Engineer: The target is a copper chaperone from Lactobacillales, possibly one domain of it: MKKTYQIEGMKCEGCAKTVQETLAQVVGVTEVTVDLNEKTATVTGDATGQALTAALKDTPYRLLSI
The starting antibody Fv is: VH: QVQLVQSGAEVKKPGSSVKVSCKASGGSITSFPISWVRQAPGQGLEWMGWISPFLGNTNYAQKFQGRVIITADESSNTAYMELNSLKSEDTAVYYCAKRGRYQIGKFTTSPIYAFDIWGQGTMVTVSS VL: DIVLTQTPLSLPVSLGDQASISCRSSQSLVDSDGITLLHWYLQKPGQSPKLLIYKTSDRFSGVPDRFSGSGSGTDFTLKISRVEAEDLGVYFCSQGTQSYRATFGAGTKLELK

This is the structural model for those sequences.
């Protein structure tokens, strides 16, 4: 499955890298693509939006459902 | 270019514990999960468990549940595997390893799914 | 739990021979995205395992094209078209998914007869 999420708080390339690396560690995630201009992350695999949200809980970034 | 360097060989008595270290260089351990795999002399490879250092999640093979503790210390960039209640059958080389990911352009990371980087191995001998 | 069964356990060869190693899985290794997650490693004496083939047929960086992997679902093959001395050692098949678990076959020792 492939889903795109809006990411609040992601403003720079360092932010994008942190989001990418954090989401890539979630069980069930395969490919992660971050679009800094659109403020999105596109995730493939079996991870739920809830698991991805939990992974970002200790970061300044928030995953928003679209 | 991530490298994983492990602590030196150890000789242990039955019933004791061992803690093997795995220091990362060329990258932060918070950027990738670390797995531990062992190999008894003349035998095959046996997966023991995994830690995601940033997320703090661990998962252990059922055979080792209750005896293995995998931890990580971000400040020293080091993962650890502790095996308790050692028996002679725990005599093995212990490896840390990471699964590969590759970068496509600036913002896409994709998995290799396989272990691309292995530590050099740590021999643990359990004898009376 | 997934069981990987390798055959043969020992494969004596002469240099220049073609070698073929089989790995059978107790369950399908195709993930939800249609990707088949069977990998091959070579362990030379005194060394850590090294990745040869991932995702059934993709050669890892620096691996010579005399190595090829194939298979589907549960039945997988590693072929070496012309064995060289540097190819001797123990070959392991392994399954690994986007989950954090892994299992390994028992190994096939490629050795000179």
């Amino acid at each position: 499955m492939k889903k795109t999420y809006q990411i609040e708080g992601m403003k720079c390339e360092g932010c994008a890298k942190t989001v990418q690396e954090t989401l890539a560690q979630v069980v069930g995630v395969t490919e992660v693509t971050v679009d800094l201009n659109e403020k999105t992350a596109t995730v493939t695999g079996d991870a739920t939006g809830q698991a991805l949200t939990a992974a970002l809980k200790d970061t300044p970034y928030r995953l928003l459902s679209i | 270019q991530v490298q994983l360097v492990q602590s030196g060989a150890e000789v242990k008595k039955p019933g004791s514990s061992v803690k093997v270290s795995c220091k990362a260089s060329g990258g932060s351990i918070t950027s990738f999960p670390i797995s531990w795999v062992r190999q008894a002399p003349g035998q095959g490879l046996e997966w023991m468990g995994w830690i995601s250092p940033f997320l703090g999640n661990t998962n252990y093979a059922q055979k080792f549940q209750g005896r293995v503790i995998i931890t990580a210390d971000e400040s020293s960039n080091t993962a650890y595997m502790e095996l308790n209640s050692l028996k002679s059958e725990d005599t093995a080389v212990y490896y840390c390893a990471k699964r590969g990911r590759y970068q496509i352009g600036k913002f896409t990371t994709s998995p290799i799914y396989a272990f691309d980087i292995w530590g050099q191995g740590t021999m643990v001998t359990v004898s009376s | 739990d997934i069981v990987l069964t390798q055959t043969p356990l020992s494969l004596p060869v002469s240099l220049g021979d073609q070698a073929s190693i089989s790995c059978r899985s107790s369950q399908s290794l195709v993930d939800s995205d249609g990707i088949t997650l069977l990998h091959w490693y070579l362990q030379k004496p005194g060394q850590s395992p090294k990745l040869l083939i991932y995702k059934t047929s993709d050669r890892f960086s620096g691996v010579p094209d005399r190595f090829s992997g194939s298979g589907s679902g549960t039945d997988f093959t590693l072929k070496i078209s012309r064995v060289e001395a540097e190819d001797l050692g123990v070959y392991f098949c392994s399954q690994g998914t986007q989950s954090y678990r892994a299992t390994f076959g028992a190994g096939t020792k490629l050795e000179l007869k």
Where do they meet?

Analyst: CDR-H3 runs along the target strand spanning T30 to V34 and reaches helix residues E13, A16 and Q20. CDR-H1 and CDR-H2 gather around target Q25, while the light chain meets the target loops at M1, V27, G28 and D46. Binder residues carry HC (heavy) or LC (light), numbered sequentially along each chain; unprefixed residues are the target's. Every structure and binding effect here is computed, not measured.

Engineer: Does HC F32H disrupt association with the target?

Analyst: Yes, association is predicted to suffer. The phenylalanine only grazes Q25, and the histidine variant has no reliable pose, so contacts leave the loss unexplained.

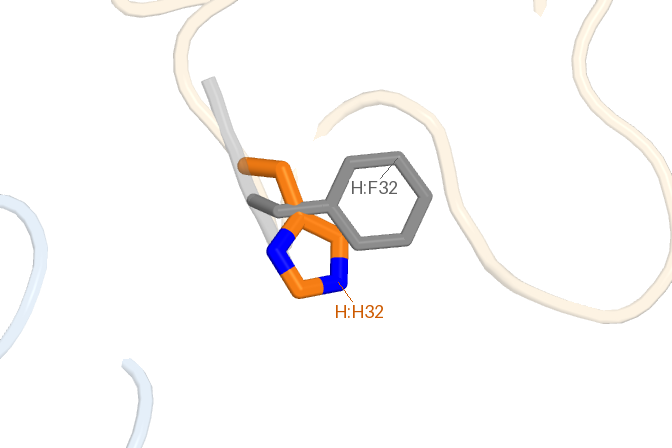
HC F32H, with no target residue near enough to draw; close-ups show old side chains gray, new ones orange and target residues blue. These views use one predicted model apiece and draw its polar contacts as dashes; the text counts only contacts that most of the models share.

Engineer: What happens to affinity with HC F107P+T108S?

Analyst: Predicted affinity falls, and the pose becomes uncertain. HC F107 packs on E13, A16 and V34, while HC T108 hydrogen-bonds to T33. Proline lacks both the aromatic ring and a backbone NH, and serine loses a methyl, but neither can be blamed alone.

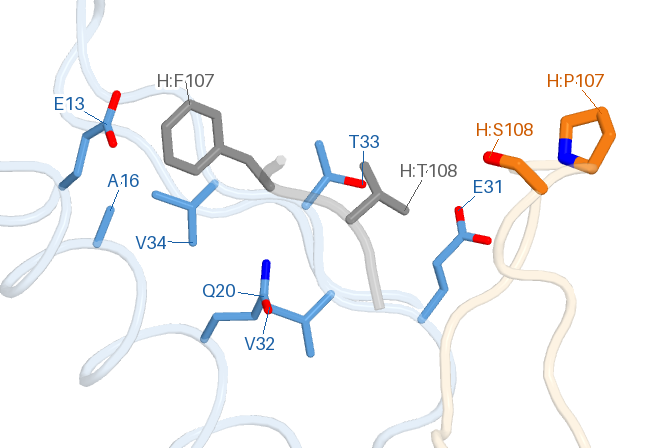
HC F107P+T108S laid onto the earlier pose, near target E13, A16, Q20 and E31 to V34.

Engineer: Does HC P33V show enhanced affinity over the running best?

Analyst: No, predicted affinity is diminished. The proline hardly reaches Q25, and no dependable pose emerges with valine, leaving the cause unclear.

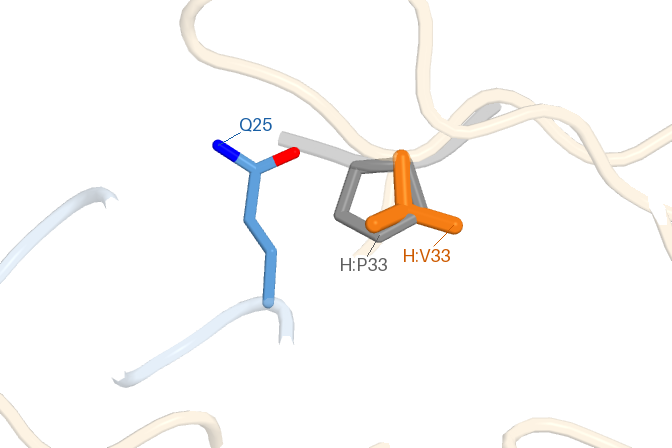
HC P33V beside target Q25.

Engineer: Claim: HC T30I+P111L and the running best bind about equally. True or false?

Analyst: False; the variant is predicted to bind far better and becomes the running best. HC I30 keeps the backbone hydrogen bond to Q25. Where proline only rested on T30, HC L111 packs on V29 and T30 and bonds backbone to backbone with T30, as HC R101 lets go of it. Leucine's free NH plausibly extends the strand pairing, though the mutations share the credit.

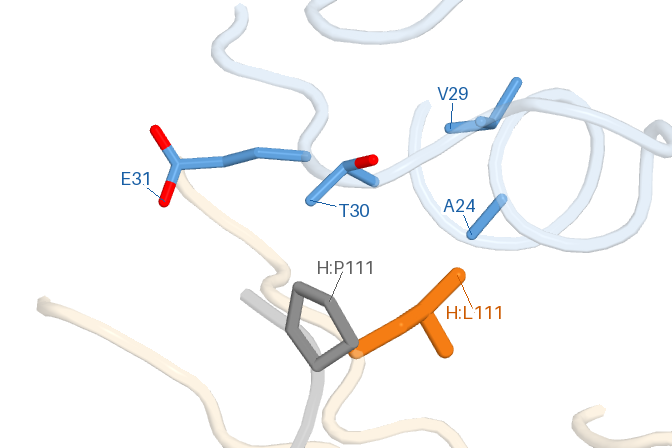
HC P111L near target A24, V29, T30 and E31.

Engineer: Does HC T109V represent an improvement in binding?

Analyst: Yes, a predicted improvement, and it is carried forward. Threonine hydrogen-bonds to Q20; the similarly shaped valine packs against it instead and keeps the backbone bond to V32. A compact nonpolar group seems to suit this spot between helix and strand.

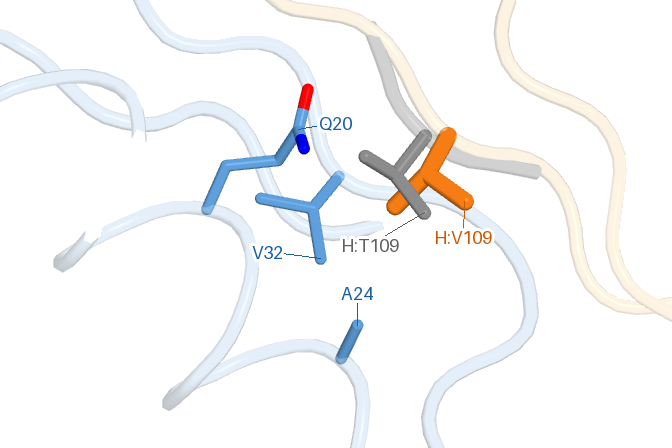
HC T109V near target Q20, A24 and V32.

Engineer: Does HC F107G disrupt association?

Analyst: Yes, severely, in the prediction. Glycine keeps the backbone bond to V34 and adds one to Q20, but the ring's packing on E13, A16 and V34 vanishes, as does HC K106's salt bridge to E13. Backbone bonds apparently cannot replace that packing.

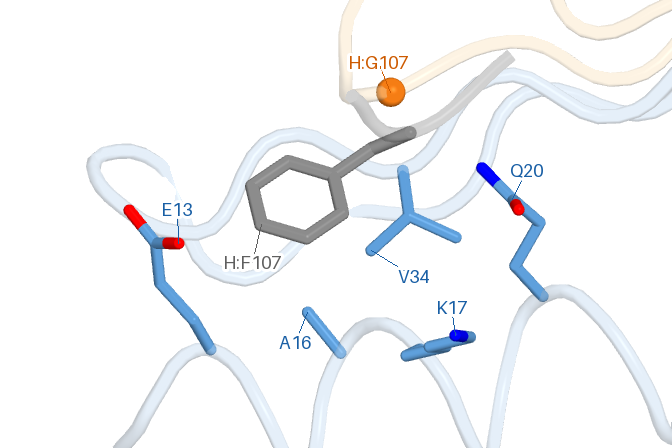
HC F107G near target E13, A16, K17, Q20 and V34.

Engineer: What happens to affinity when HC F107Y is introduced?

Analyst: Computed affinity falls. Tyrosine still packs on A16 and gains a hydrogen bond to E13, but no longer packs on E13 or V34. The hydroxyl may shift the ring off its nonpolar seat.

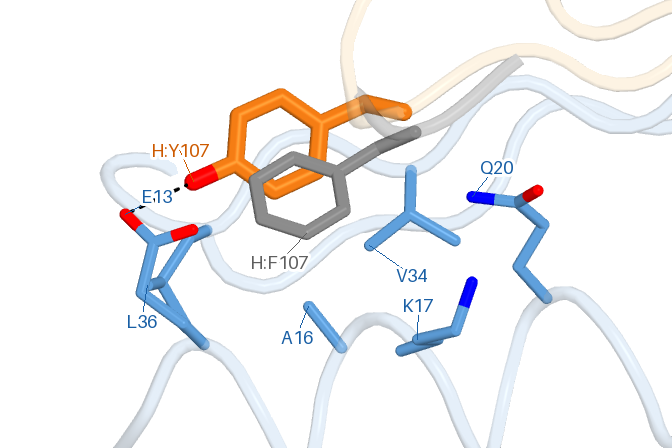
HC F107Y near target E13, A16, K17, Q20, V34 and L36.

Engineer: Is affinity enhanced with LC D33L+S99V?

Analyst: No, the model shows it diminished. LC L33 escapes the like charge of D46 and packs on T44 and G45, but forfeits backbone-directed hydrogen bonds to M1 and G45. LC V99 packs on V27, which serine only brushes, while neighbouring LC Q98 loses its hold on G28 and T30. Either mutation could be responsible.

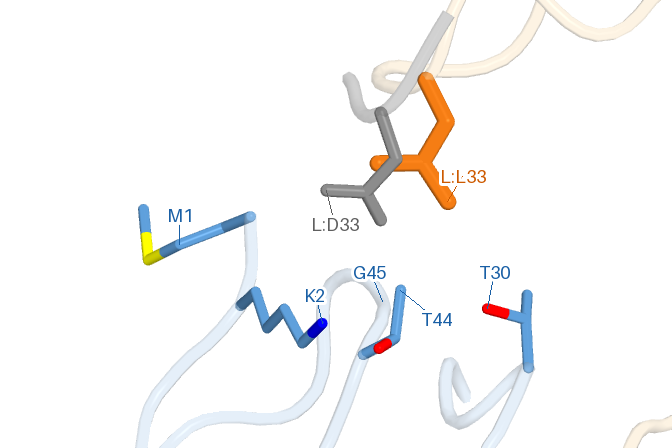
LC D33L near target M1, K2, T30, T44 and G45.

Engineer: Claim: HC V109W binds about as well as the running best. True or false?

Analyst: False; it is predicted to bind far worse, with no trustworthy pose. Valine fits against Q20 while pairing with V32, and the bulky indole probably has no room there.

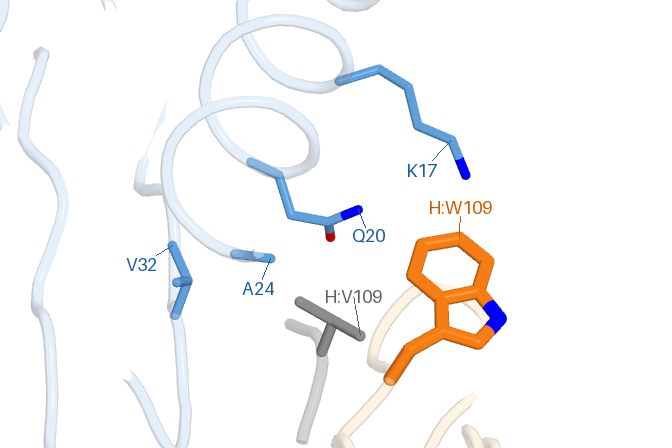
HC V109W laid onto the earlier pose, near target K17, Q20, A24 and V32.

Engineer: Does LC D33M+Y100F improve binding?

Analyst: No; predicted binding is neither better nor worse, so the running best stands. LC M33 trades aspartate's hydrogen bonds and its proximity to D46 for packing on M1 and T44. LC F100 stays on V27 but loses the bond to Q25's backbone. These polar contacts look dispensable, unless the changes offset each other.

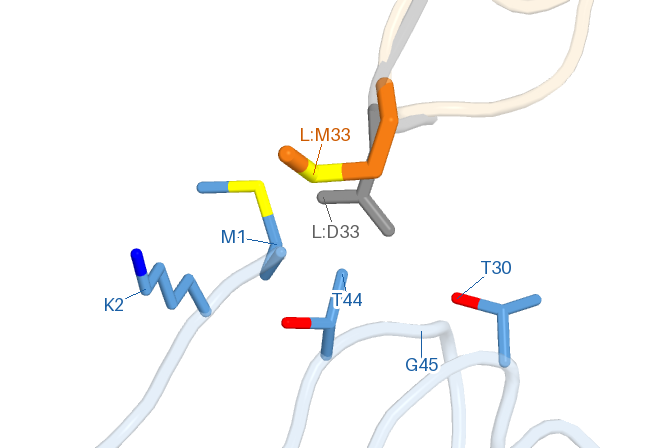
LC D33M near target M1, K2, T30, T44 and G45.

Engineer: Does LC Q98V disrupt association?

Analyst: No, modelled association is essentially unaffected, and the mutation is not kept. Valine still packs on G28, but gives up the backbone bond there and glutamine's reach to T30 and D46. Those contacts seem to contribute little.

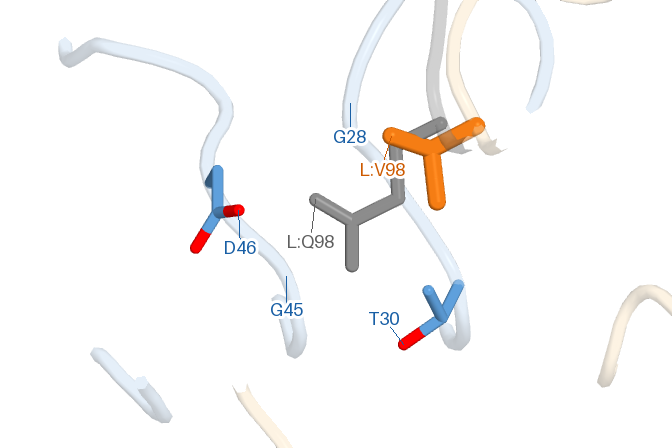
LC Q98V near target G28, T30, G45 and D46.

Engineer: What happens to affinity with HC F54L?

Analyst: Predicted affinity rises, making this the running best. Both side chains pack on T22 and Q25, so the contacts don't explain the gain. The smaller, flexible leucine may simply fit the helix better.

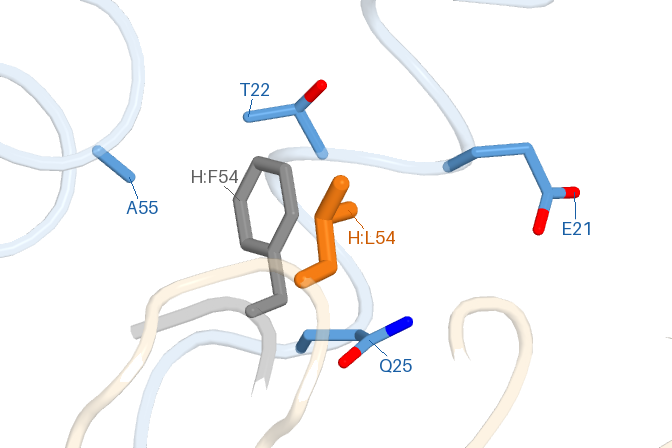
HC F54L near target E21, T22, Q25 and A55.

Engineer: On this new running best, does HC F107G enhance affinity?

Analyst: No, it is greatly diminished in the model. Packing on E13, A16 and V34 disappears again, and HC R101's salt bridge to E21 and HC T108's packing on T33 go too. The ring may help seat the whole loop.

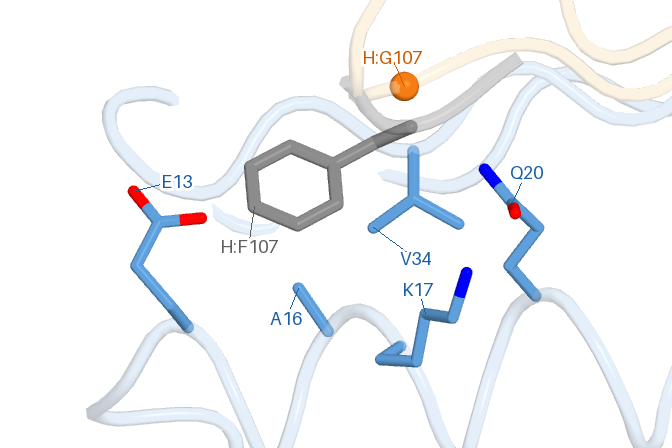
HC F107G near target E13, A16, K17, Q20 and V34.

Engineer: Claim: HC F107G+LC D31H and the running best bind about equally. True or false?

Analyst: False; the variant is expected to bind worse. LC H31 packs on G45, where aspartate has no steady contact, but HC G107 again sheds the ring's packing. The drop is milder than with glycine alone, so histidine may partly compensate.

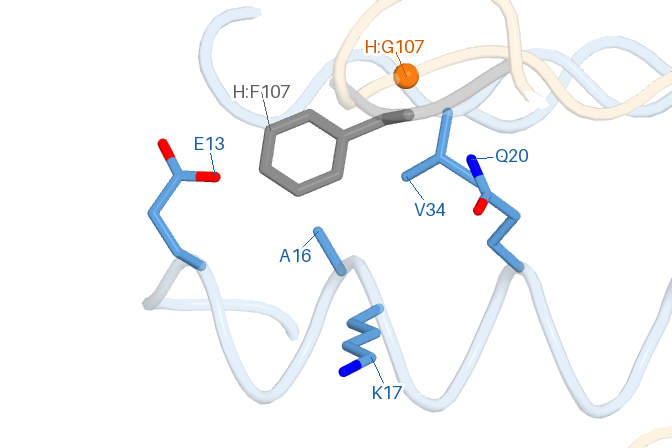
HC F107G, from the double variant, near target E13, A16, K17, Q20 and V34.

Engineer: Does HC P33V+LC I35L represent an improvement?

Analyst: No; computed binding is about the same, and neither mutation is kept. HC V33 packs on Q25 as proline now does, and LC L35 newly reaches T30. The earlier penalty for this valine is absent, perhaps because the surrounding design has changed.

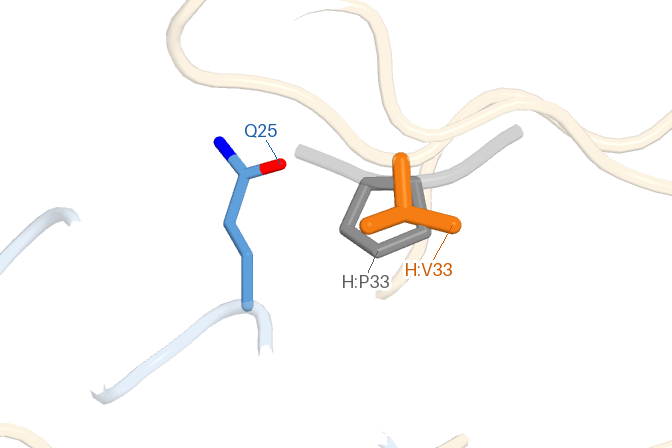
HC P33V, from the double variant, beside target Q25.

Engineer: Does LC I35L alone disrupt association?

Analyst: No, association is predicted to be unaffected, and the running best stays. Leucine packs on T30, whereas isoleucine makes no lasting contact, but the added touch seems too peripheral to matter.

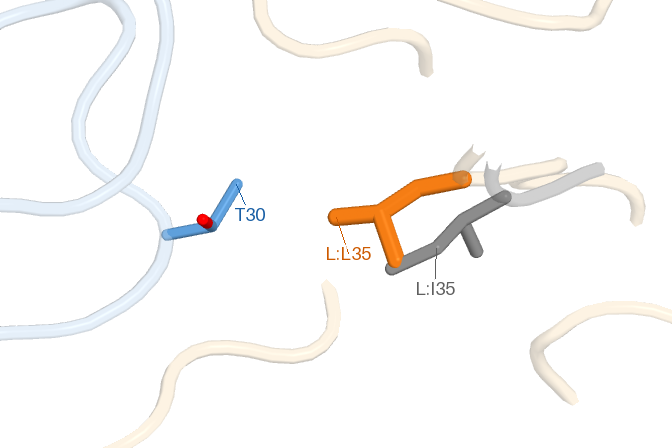
LC I35L beside target T30.

Engineer: What happens to affinity with HC N57R?

Analyst: Predicted affinity holds steady, so it is not adopted. Neither side chain touches the target consistently, and the new charge finds no partner.

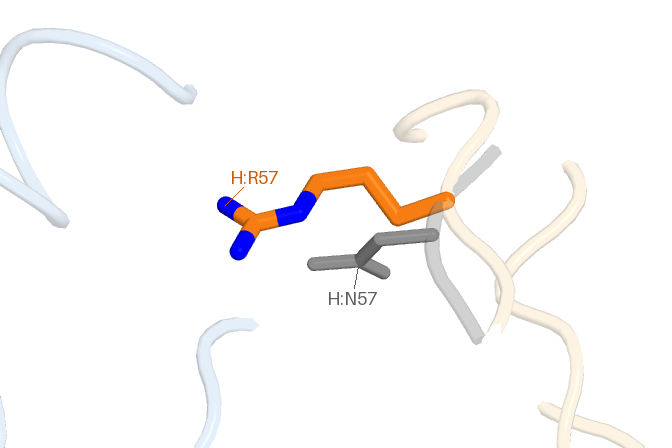
HC N57R, with no target residue near enough to draw.

Engineer: Does HC I104L+F107G show enhanced affinity?

Analyst: No, predicted affinity is sharply diminished. Either side chain at HC 104 only skims E31, while glycine again strips the packing from E13, A16 and V34. Since HC F107G alone does similar damage, it is the likely cause.

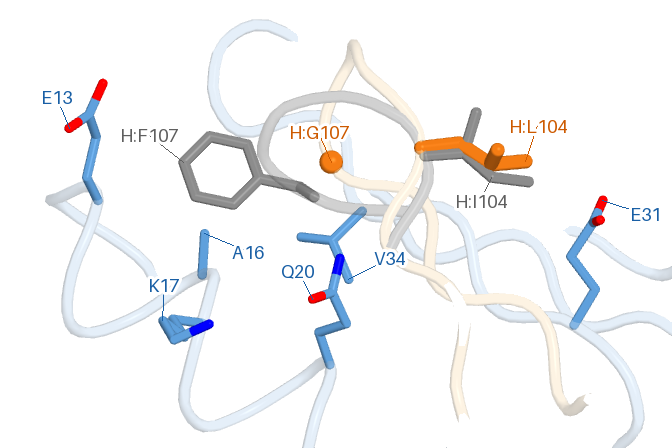
HC I104L+F107G near target E13, A16, K17, Q20, E31 and V34.

Engineer: Which design is best overall?

Analyst: The one carrying HC T30I+F54L+T109V+P111L, with a confidently modelled interface and far better predicted binding than the start: VH: QVQLVQSGAEVKKPGSSVKVSCKASGGSIISFPISWVRQAPGQGLEWMGWISPLLGNTNYAQKFQGRVIITADESSNTAYMELNSLKSEDTAVYYCAKRGRYQIGKFTVSLIYAFDIWGQGTMVTVSS VL: DIVLTQTPLSLPVSLGDQASISCRSSQSLVDSDGITLLHWYLQKPGQSPKLLIYKTSDRFSGVPDRFSGSGSGTDFTLKISRVEAEDLGVYFCSQGTQSYRATFGAGTKLELK

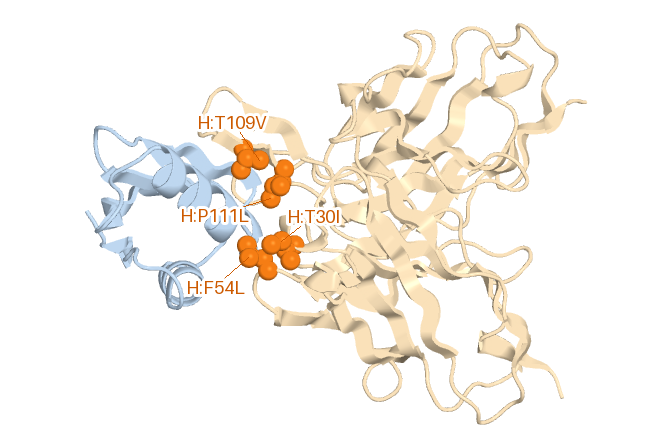
The final complex, target pale blue and binder pale orange, with side chains that differ from the start as orange spheres.

Engineer: What does this target want from a binder?

Analyst: The predictions favor a CDR-H3 that pairs with the target strand, with HC 107, 109 and 111 bonding to the backbones of V34, V32 and T30. They prefer phenylalanine at HC 107, covering E13, A16 and V34, and compact, nonpolar valine at HC 109 against Q20. Leucine at HC 111 is favored together with isoleucine at HC 30, and leucine at HC 54 suits T22 and Q25. Around these, the best design keeps salt bridges from HC K106 to E13 and HC R101 to E21.

They disfavor glycine or tyrosine at HC 107, tryptophan at HC 109, histidine at HC 32, and the pairs HC F107P+T108S and LC D33L+S99V. The light-chain rim and HC 57 tolerate several substitutions but yield no overall predicted gain.